# Shaping a nanobody interface against a DUF4176 protein

The starting design is a nanobody (VHH) that has no reliably predicted position on its target, a bacterial DUF4176 domain-containing protein. Every structure and binding effect described here is computed rather than measured.

Target sequence: MKELLPIGSVVLLKNGTKRLMICGRIQAKVDDDTLYDYCACYFPEGIINPRELFLFNNEDIDTVYFVGLQDVEEFEFRDYIKKKLEEIQKKSE

Starting nanobody: QLQLVESGGGLVQAGGSMRLSCAASRNFHNYEMGWHRQAPGKQRELVAKIFQSYADYADSVKGRFTISRDNTKNTVYLQMNSLKVEDTAVYYCAAYFKPGDNEYWGQGTQVTVSS

Backbone model:
């Protein structure tokens, strides 16, 4: 899997016409059991209605318009995510 | 591209119940799914819509119809209770891609309510 984009990144999905801003990474839907790479809201509106968040994966992205802030905290969080995902995969084996 | 196939229509007596199904060719997580109907000589009208777990209904069907979805089966349902002759129509499943402007429609299924 490709490396995850940071929150604040702005993207357009395949077949999309409205840009989205990434506001979460590694999201699970309660009834779906599927993990998604991203949770996002409309750009520039943001999260006005928390019931209207979009879930998608790297493969669903057509265009990246902006890459969000990438500092030491972001890289440390990305490492944490990798460790948690490895733990989940080991438990399911 | 999203393909939609409706099923479950037919003939039913007034006061009865019927469940329509709409099978999608792939997941519809970021789509608003809806049921529309068109009675003879009338314009197509929205009956119910659902985005994720949030549903909304036309006033004429509130309390009688329930829209639901099963993401594991890529299927949307319309449970129709307390059916009236006025509910007679062709029912269409529709999907609107919320991050964009793509719209997809099924072929429709006939519902006939007899007295």
């Amino acid at each position: 899997m490709k490396e995850l984009l940071p929150i604040g990144s702005v993207v357009l999905l395949k077949n999309g016409t409205k840009r989205l801003m990434i506001c979460g990474r590694i999201q699970a839907k309660v009834d779906d059991d599927t993990l998604y790479d991203y949770c996002a809201c409309y750009f520039p509106e943001g999260i006005i209605n928390p019931r209207e968040l979009f879930l998608f994966n790297n493969e669903d992205i057509d265009t990246v318009y902006f890459v969000g802030l990438q500092d030491v905290e972001e890289f440390e969080f990305r490492d944490y995510i990798k460790k948690k995902l490895e733990e989940i995969q080991k438990k399911s084996e | 591209q999203l393909q939609l196939v409706e099923s479950g229509g037919g003939l039913v007596q007034a006061g009865g119940s019927m469940r329509l199904s709409c099978a999608a060719s792939r997941n519809f997580h970021n789509y608003e799914m809806g049921w529309h109907r068109q009675a003879p000589g009338k314009q197509r009208e929205l009956v119910a819509k659902i985005f994720q777990s949030y549903a909304d209904y036309a006033d004429s069907v509130k309390g009688r119809f329930t829209i639901s979805r099963d993401n594991t089966k890529n299927t949307v349902y319309l449970q129709m209770n307390s059916l009236k002759v006025e509910d007679t129509a062709v029912y269409y499943c529709a999907a609107y891609f919320k991050p964009g402007d793509n719209e997809y429609w099924g072929q429709g299924t006939q519902v006939t309510v007899s007295s």

Residues are numbered sequentially along each chain, not by an antibody scheme. Each step makes substitutions in the binding loops (CDRs) of the current lead, the best design so far, and is compared with it.

## The three binding loops

Step 1 applies Asn30Ser/Tyr54Arg/Gly100Asp/Asn102Met, and binding is predicted to be reduced. Neither design is placed with confidence, so contacts cannot explain the difference.

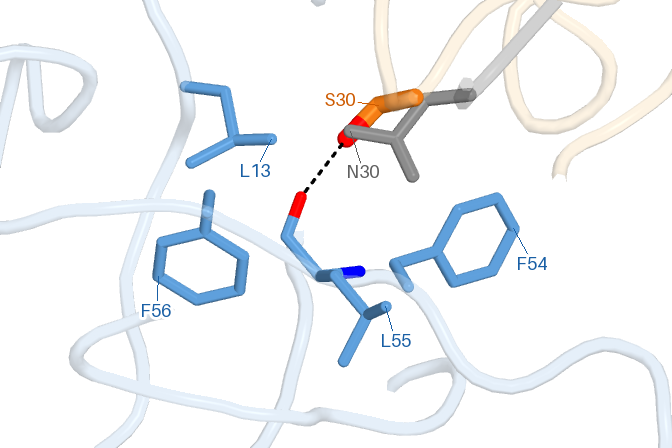
Asn30Ser, with the old side chain in gray, the new one in orange, and target Leu13, Phe54, Leu55 and Phe56 in blue. The close-ups each come from a single predicted structure, whose polar contacts are dashed; the discussion ignores those that don't recur across predictions.

In step 2, the modelled grip of the Lys98Trp variant loosens. CDR3 trades a flexible positive side chain for a bulky aromatic one, and the pose remains uncertain.

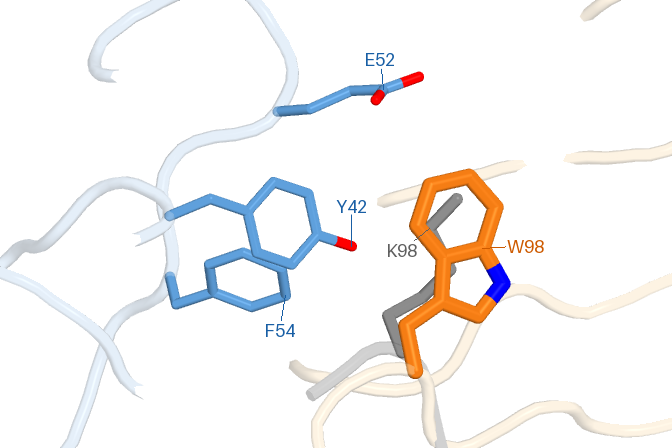
Lys98Trp with target Tyr42, Glu52 and Phe54.

With Asn30Ile in step 3, affinity is expected to decrease. A branched hydrocarbon replaces a polar amide in CDR1, again with no dependable contacts to interpret. The starting design remains the current lead.

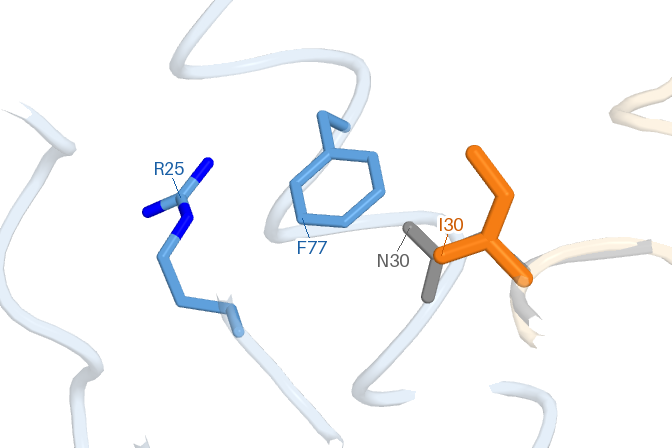
Asn30Ile with target Arg25 and Phe77, the old binder overlaid on the new pose.

## CDR2 and the target backbone

With Gln52Asn in step 4, the binder's predicted hold tightens greatly. The nanobody now takes a defined position, where its Asn52 hydrogen-bonds to the backbone of target Arg51 and Leu53. Shortening the side chain by one methylene may place the amide better in this setting. This variant becomes the current lead.

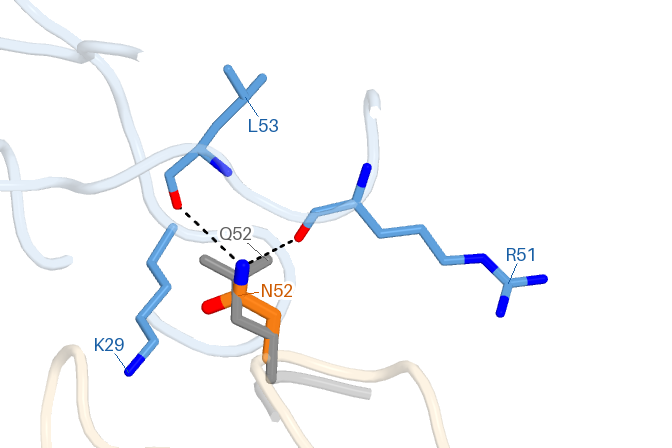
Gln52Asn with target Lys29, Arg51 and Leu53.

## CDR3 and its neighboring loops

Step 5 applies Gly100Thr, and predicted binding is sharply reduced. Binder Gly100 only grazes the target loop from Asn15 to Lys18, yet with threonine the pose becomes uncertain. Glycine may allow a close approach or a backbone turn that threonine cannot, and it is kept.

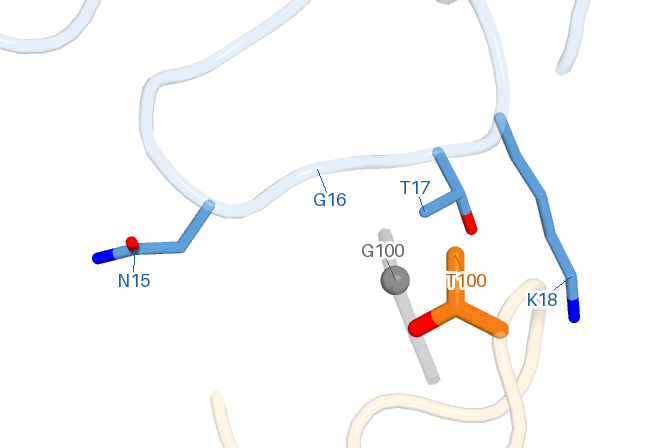
Gly100Thr overlaid on the earlier pose, with target Asn15, Gly16, Thr17 and Lys18.

In step 6, the modelled grip of the His29Val/Tyr54Asp/Phe97Tyr/Asp101Pro variant tightens. Where binder Tyr54 simply rested against target Arg51, Asp54 adds a salt bridge to it and a hydrogen bond to target Asn49. Val29 gives up histidine's hydrogen bond to the target Leu55 backbone, but still lies against target Tyr36 and Leu55 and now meets Lys29 too.

In CDR3, Tyr97 keeps the contact with target Asn15, while Pro101 touches target Thr17 without aspartate's hydrogen bond. Binder Phe51 loses contact with target Arg51. The new charge pair plausibly helps, but no substitution is tested alone. All four carry forward.

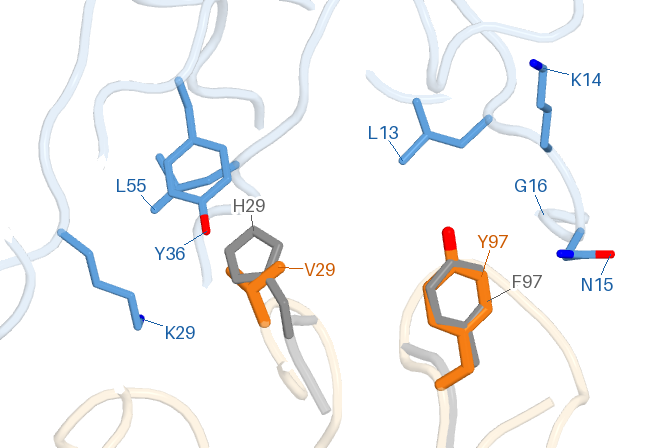
His29Val and Phe97Tyr, with target residues including Asn15, Lys29, Tyr36 and Leu55.

## Around target Arg51, Glu52 and Phe54

With Phe51Val in step 7, affinity is expected to fall steeply. The binder's phenyl ring spans target Glu52 and Phe54, whereas valine reaches only Glu52. Binder Asn52 also loses its hydrogen bond to the target Leu53 backbone, suggesting that the ring both fills space and steadies CDR2. Phe51 stays.

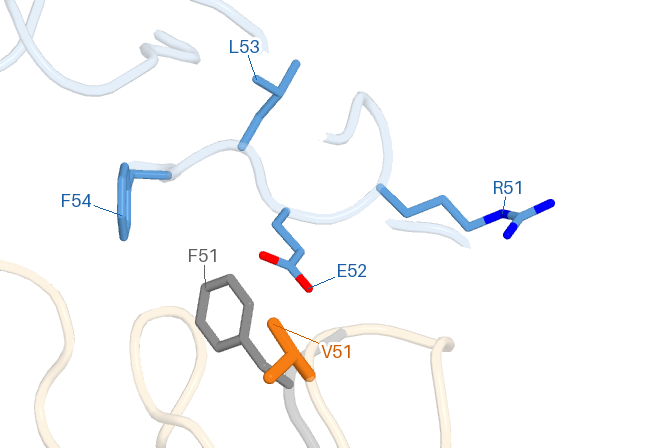
Phe51Val with target Arg51, Glu52, Leu53 and Phe54.

With Asn52Gln/Ser53Glu/Lys98Arg/Pro101Asp in step 8, the predicted hold tightens. Binder Ser53 scarcely reached target Arg51, but Glu53 lies against it, forms a salt bridge and hydrogen-bonds to it through the main chain. Arg98 preserves lysine's salt bridge to target Glu52, contact with target Phe54 and backbone hydrogen bond to target Tyr42, and adds a side-chain bond to that tyrosine.

Binder Gln52 keeps the bond to the target Leu53 backbone and rests on target Glu52, but loses asparagine's bonds to target Lys29 and Arg51. Asp101 regains its hydrogen bond to target Thr17. Elsewhere, binder Asp54 now touches target Glu52, and binder Tyr96 bonds to target Lys18.

All four substitutions enter the current lead, with no way to divide the credit. Glutamine's return despite step 4 suggests that either its new neighbors suit it or the other changes outweigh its cost.

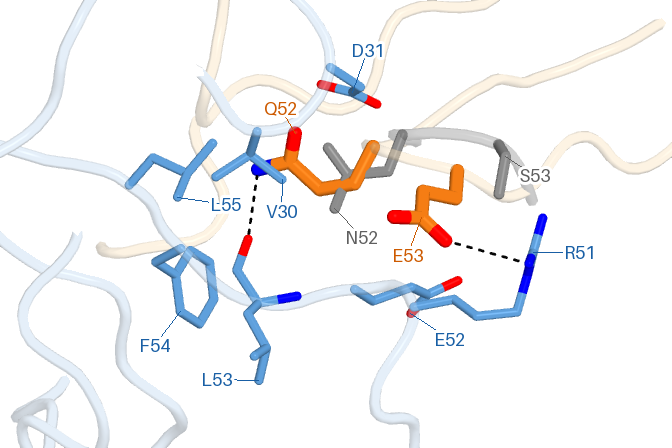
Asn52Gln and Ser53Glu, with target residues including Arg51, Glu52 and Leu53.

## The center of CDR3

Step 9 applies Gly100Thr to this lead, and predicted binding is again greatly reduced. Glycine's light touch on the target loop gives way to an unsettled pose, so the added contacts elsewhere apparently cannot compensate.

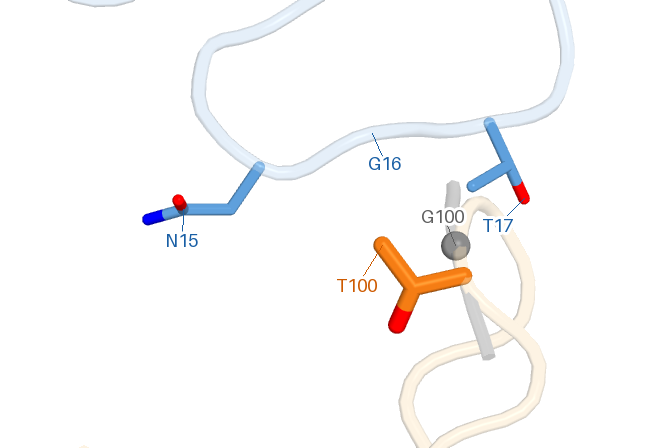
Gly100Thr with target Asn15, Gly16 and Thr17.

In step 10, the modelled grip of the Arg98Tyr variant loosens markedly, and no reliable pose remains. Tyrosine can pack and hydrogen-bond, but cannot replace arginine's salt bridge to target Glu52. Together with step 2, this suggests that the position favors a long, positive side chain over an aromatic one. Arg98 stays.

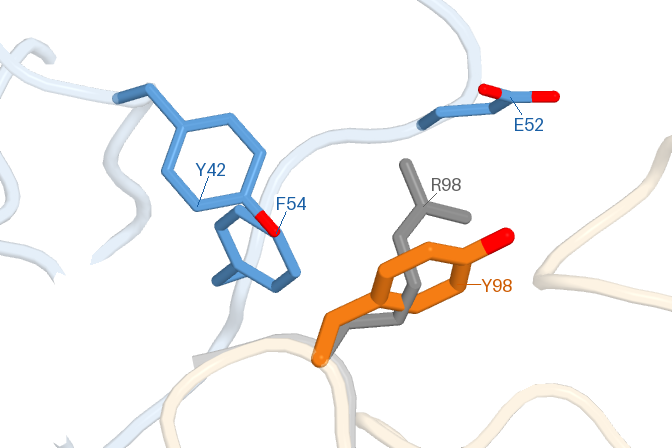
Arg98Tyr with target Tyr42, Glu52 and Phe54.

## Across the binding surface

With Phe51Met/Glu53Gln/Arg98Gln/Gly100Asp in step 11, affinity is expected to drop sharply. The neutral glutamines cannot form the salt bridges to target Arg51 and Glu52, and the binder also loses its Phe51 ring and Gly100. The pose is uncertain, and any of these changes could contribute.

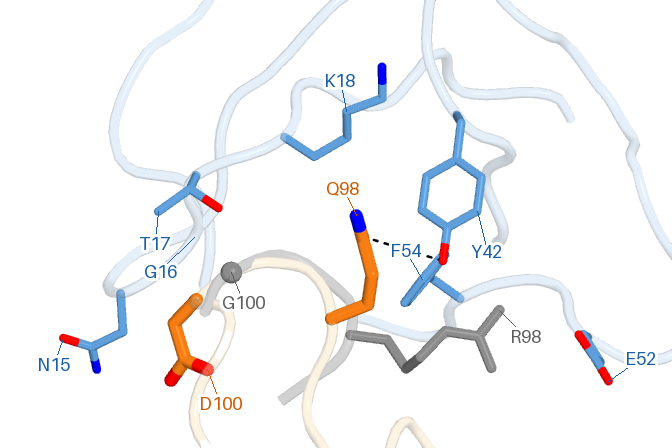
Arg98Gln and Gly100Asp, with target residues including Thr17, Tyr42, Glu52 and Phe54.

With Asp54Lys/Tyr97Asp/Arg98Ile/Pro99Trp in step 12, the predicted hold loosens greatly. In the current lead, Pro99 nestles against target Leu13 and Phe54 and forms main-chain hydrogen bonds with target Thr17 and Lys18. Tryptophan may not fit there, lysine may repel target Arg51, and isoleucine cannot pair with target Glu52. Without a dependable pose, these remain inferences.

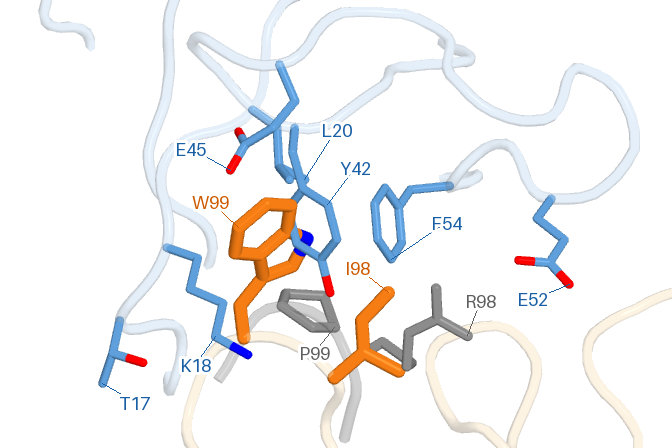
Pro99Trp and Arg98Ile overlaid on the earlier pose, with target residues including Thr17, Lys18, Glu52 and Phe54.

Step 13 applies Phe51Arg/Glu53Ala/Tyr96Arg/Gly100Lys, and predicted binding is much reduced. The side chains that bonded to target Arg51 and Lys18 are gone, and added positive charge may be unwelcome near those basic residues. The variant cannot be placed reliably.

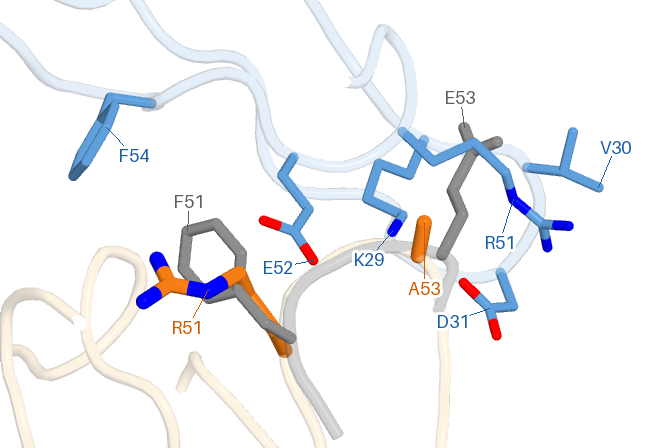
Glu53Ala and Phe51Arg, with target residues including Arg51, Glu52 and Phe54.

In step 14, the modelled grip of the Gln52Lys/Glu53Tyr/Tyr97Asn/Gly100Leu variant loosens severely. The lead's Tyr97 lies on target Asn15 and bonds to the target Lys14 backbone, which the shorter asparagine may not reach. Losing binder Glu53 or Gly100 could matter as much, and the uncertain pose cannot settle the question.

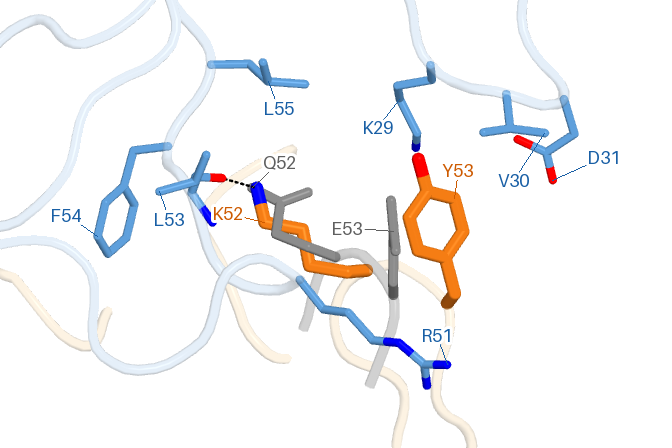
Gln52Lys and Glu53Tyr, with target residues including Lys29, Arg51 and Leu53.

With Asp54Trp/Tyr96Ile/Tyr97Thr/Pro99Asp in step 15, affinity is expected to decrease greatly, and the pose is again unresolved. The binder loses an acidic partner for target Arg51 and both contacting tyrosines, while aspartate probably suits proline's hydrophobic patch poorly.

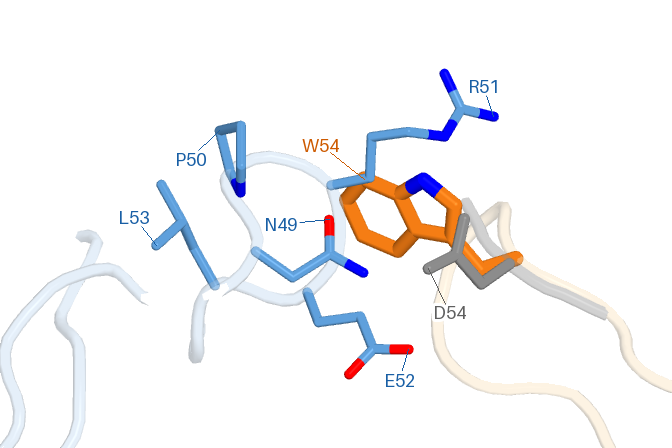
Asp54Trp overlaid on the earlier pose, with target residues Asn49 through Leu53.

With Asn30Met/Gln52Ile/Asp54Tyr/Tyr96Met in step 16, the predicted hold loosens sharply. The lead's Asn30 and Gln52 bond to the target backbone at Leu55 and Leu53, which their nonpolar replacements are ill equipped to do. The Asp54 charge and Tyr96 hydroxyl also disappear, and there is no trustworthy pose to show which loss matters most.

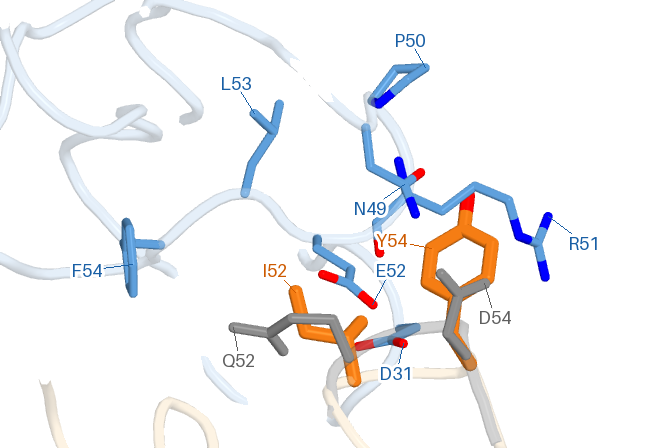
Asp54Tyr and Gln52Ile overlaid on the earlier pose, with target residues including Asn49, Arg51 and Leu53.

## The whole interface

The best design is the lead from step 8. It differs from the start by His29Val/Ser53Glu/Tyr54Asp/Phe97Tyr/Lys98Arg, is predicted to bind far better, and has a confidently modelled interface.

Final nanobody: QLQLVESGGGLVQAGGSMRLSCAASRNFVNYEMGWHRQAPGKQRELVAKIFQEDADYADSVKGRFTISRDNTKNTVYLQMNSLKVEDTAVYYCAAYYRPGDNEYWGQGTQVTVSS

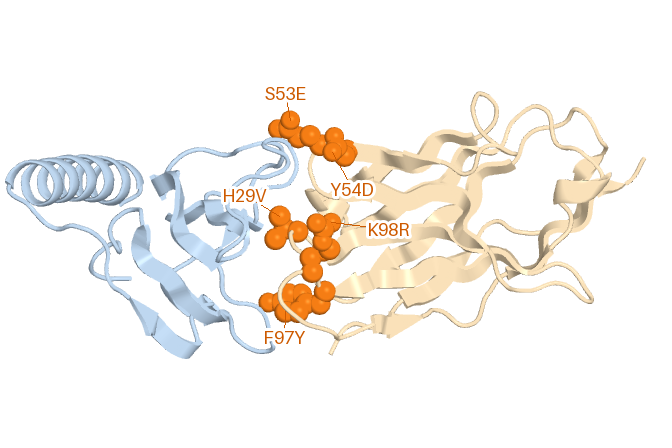
The final complex, with the target in pale blue, the binder in pale orange and side chains that differ from the start as orange spheres.

In CDR2, the predictions favor a large hydrophobic ring at position 51 against target Glu52 and Phe54, an amide at 52 to bond with the target backbone, and acidic residues at 53 and 54 around target Arg51. The acids arrive only alongside other changes, and binder Asp54 sits near the like charge of target Glu52, so their separate value is uncertain.

In CDR3, they favor a long, positive side chain at 98 facing target Glu52, followed by proline at 99 and glycine at 100. Binder Tyr96, Tyr97 and Asp101 hydrogen-bond to the target loop from Lys14 to Lys18, while Val29 and Asn30 in CDR1 cover target Tyr36, Phe54 and Leu55.

The clearest changes to avoid, each tested alone, are shrinking binder Phe51 to valine, making position 98 aromatic and replacing Gly100 with threonine. The combined substitutions also argue, less directly, against replacing Pro99 or removing the negative charge that faces target Arg51.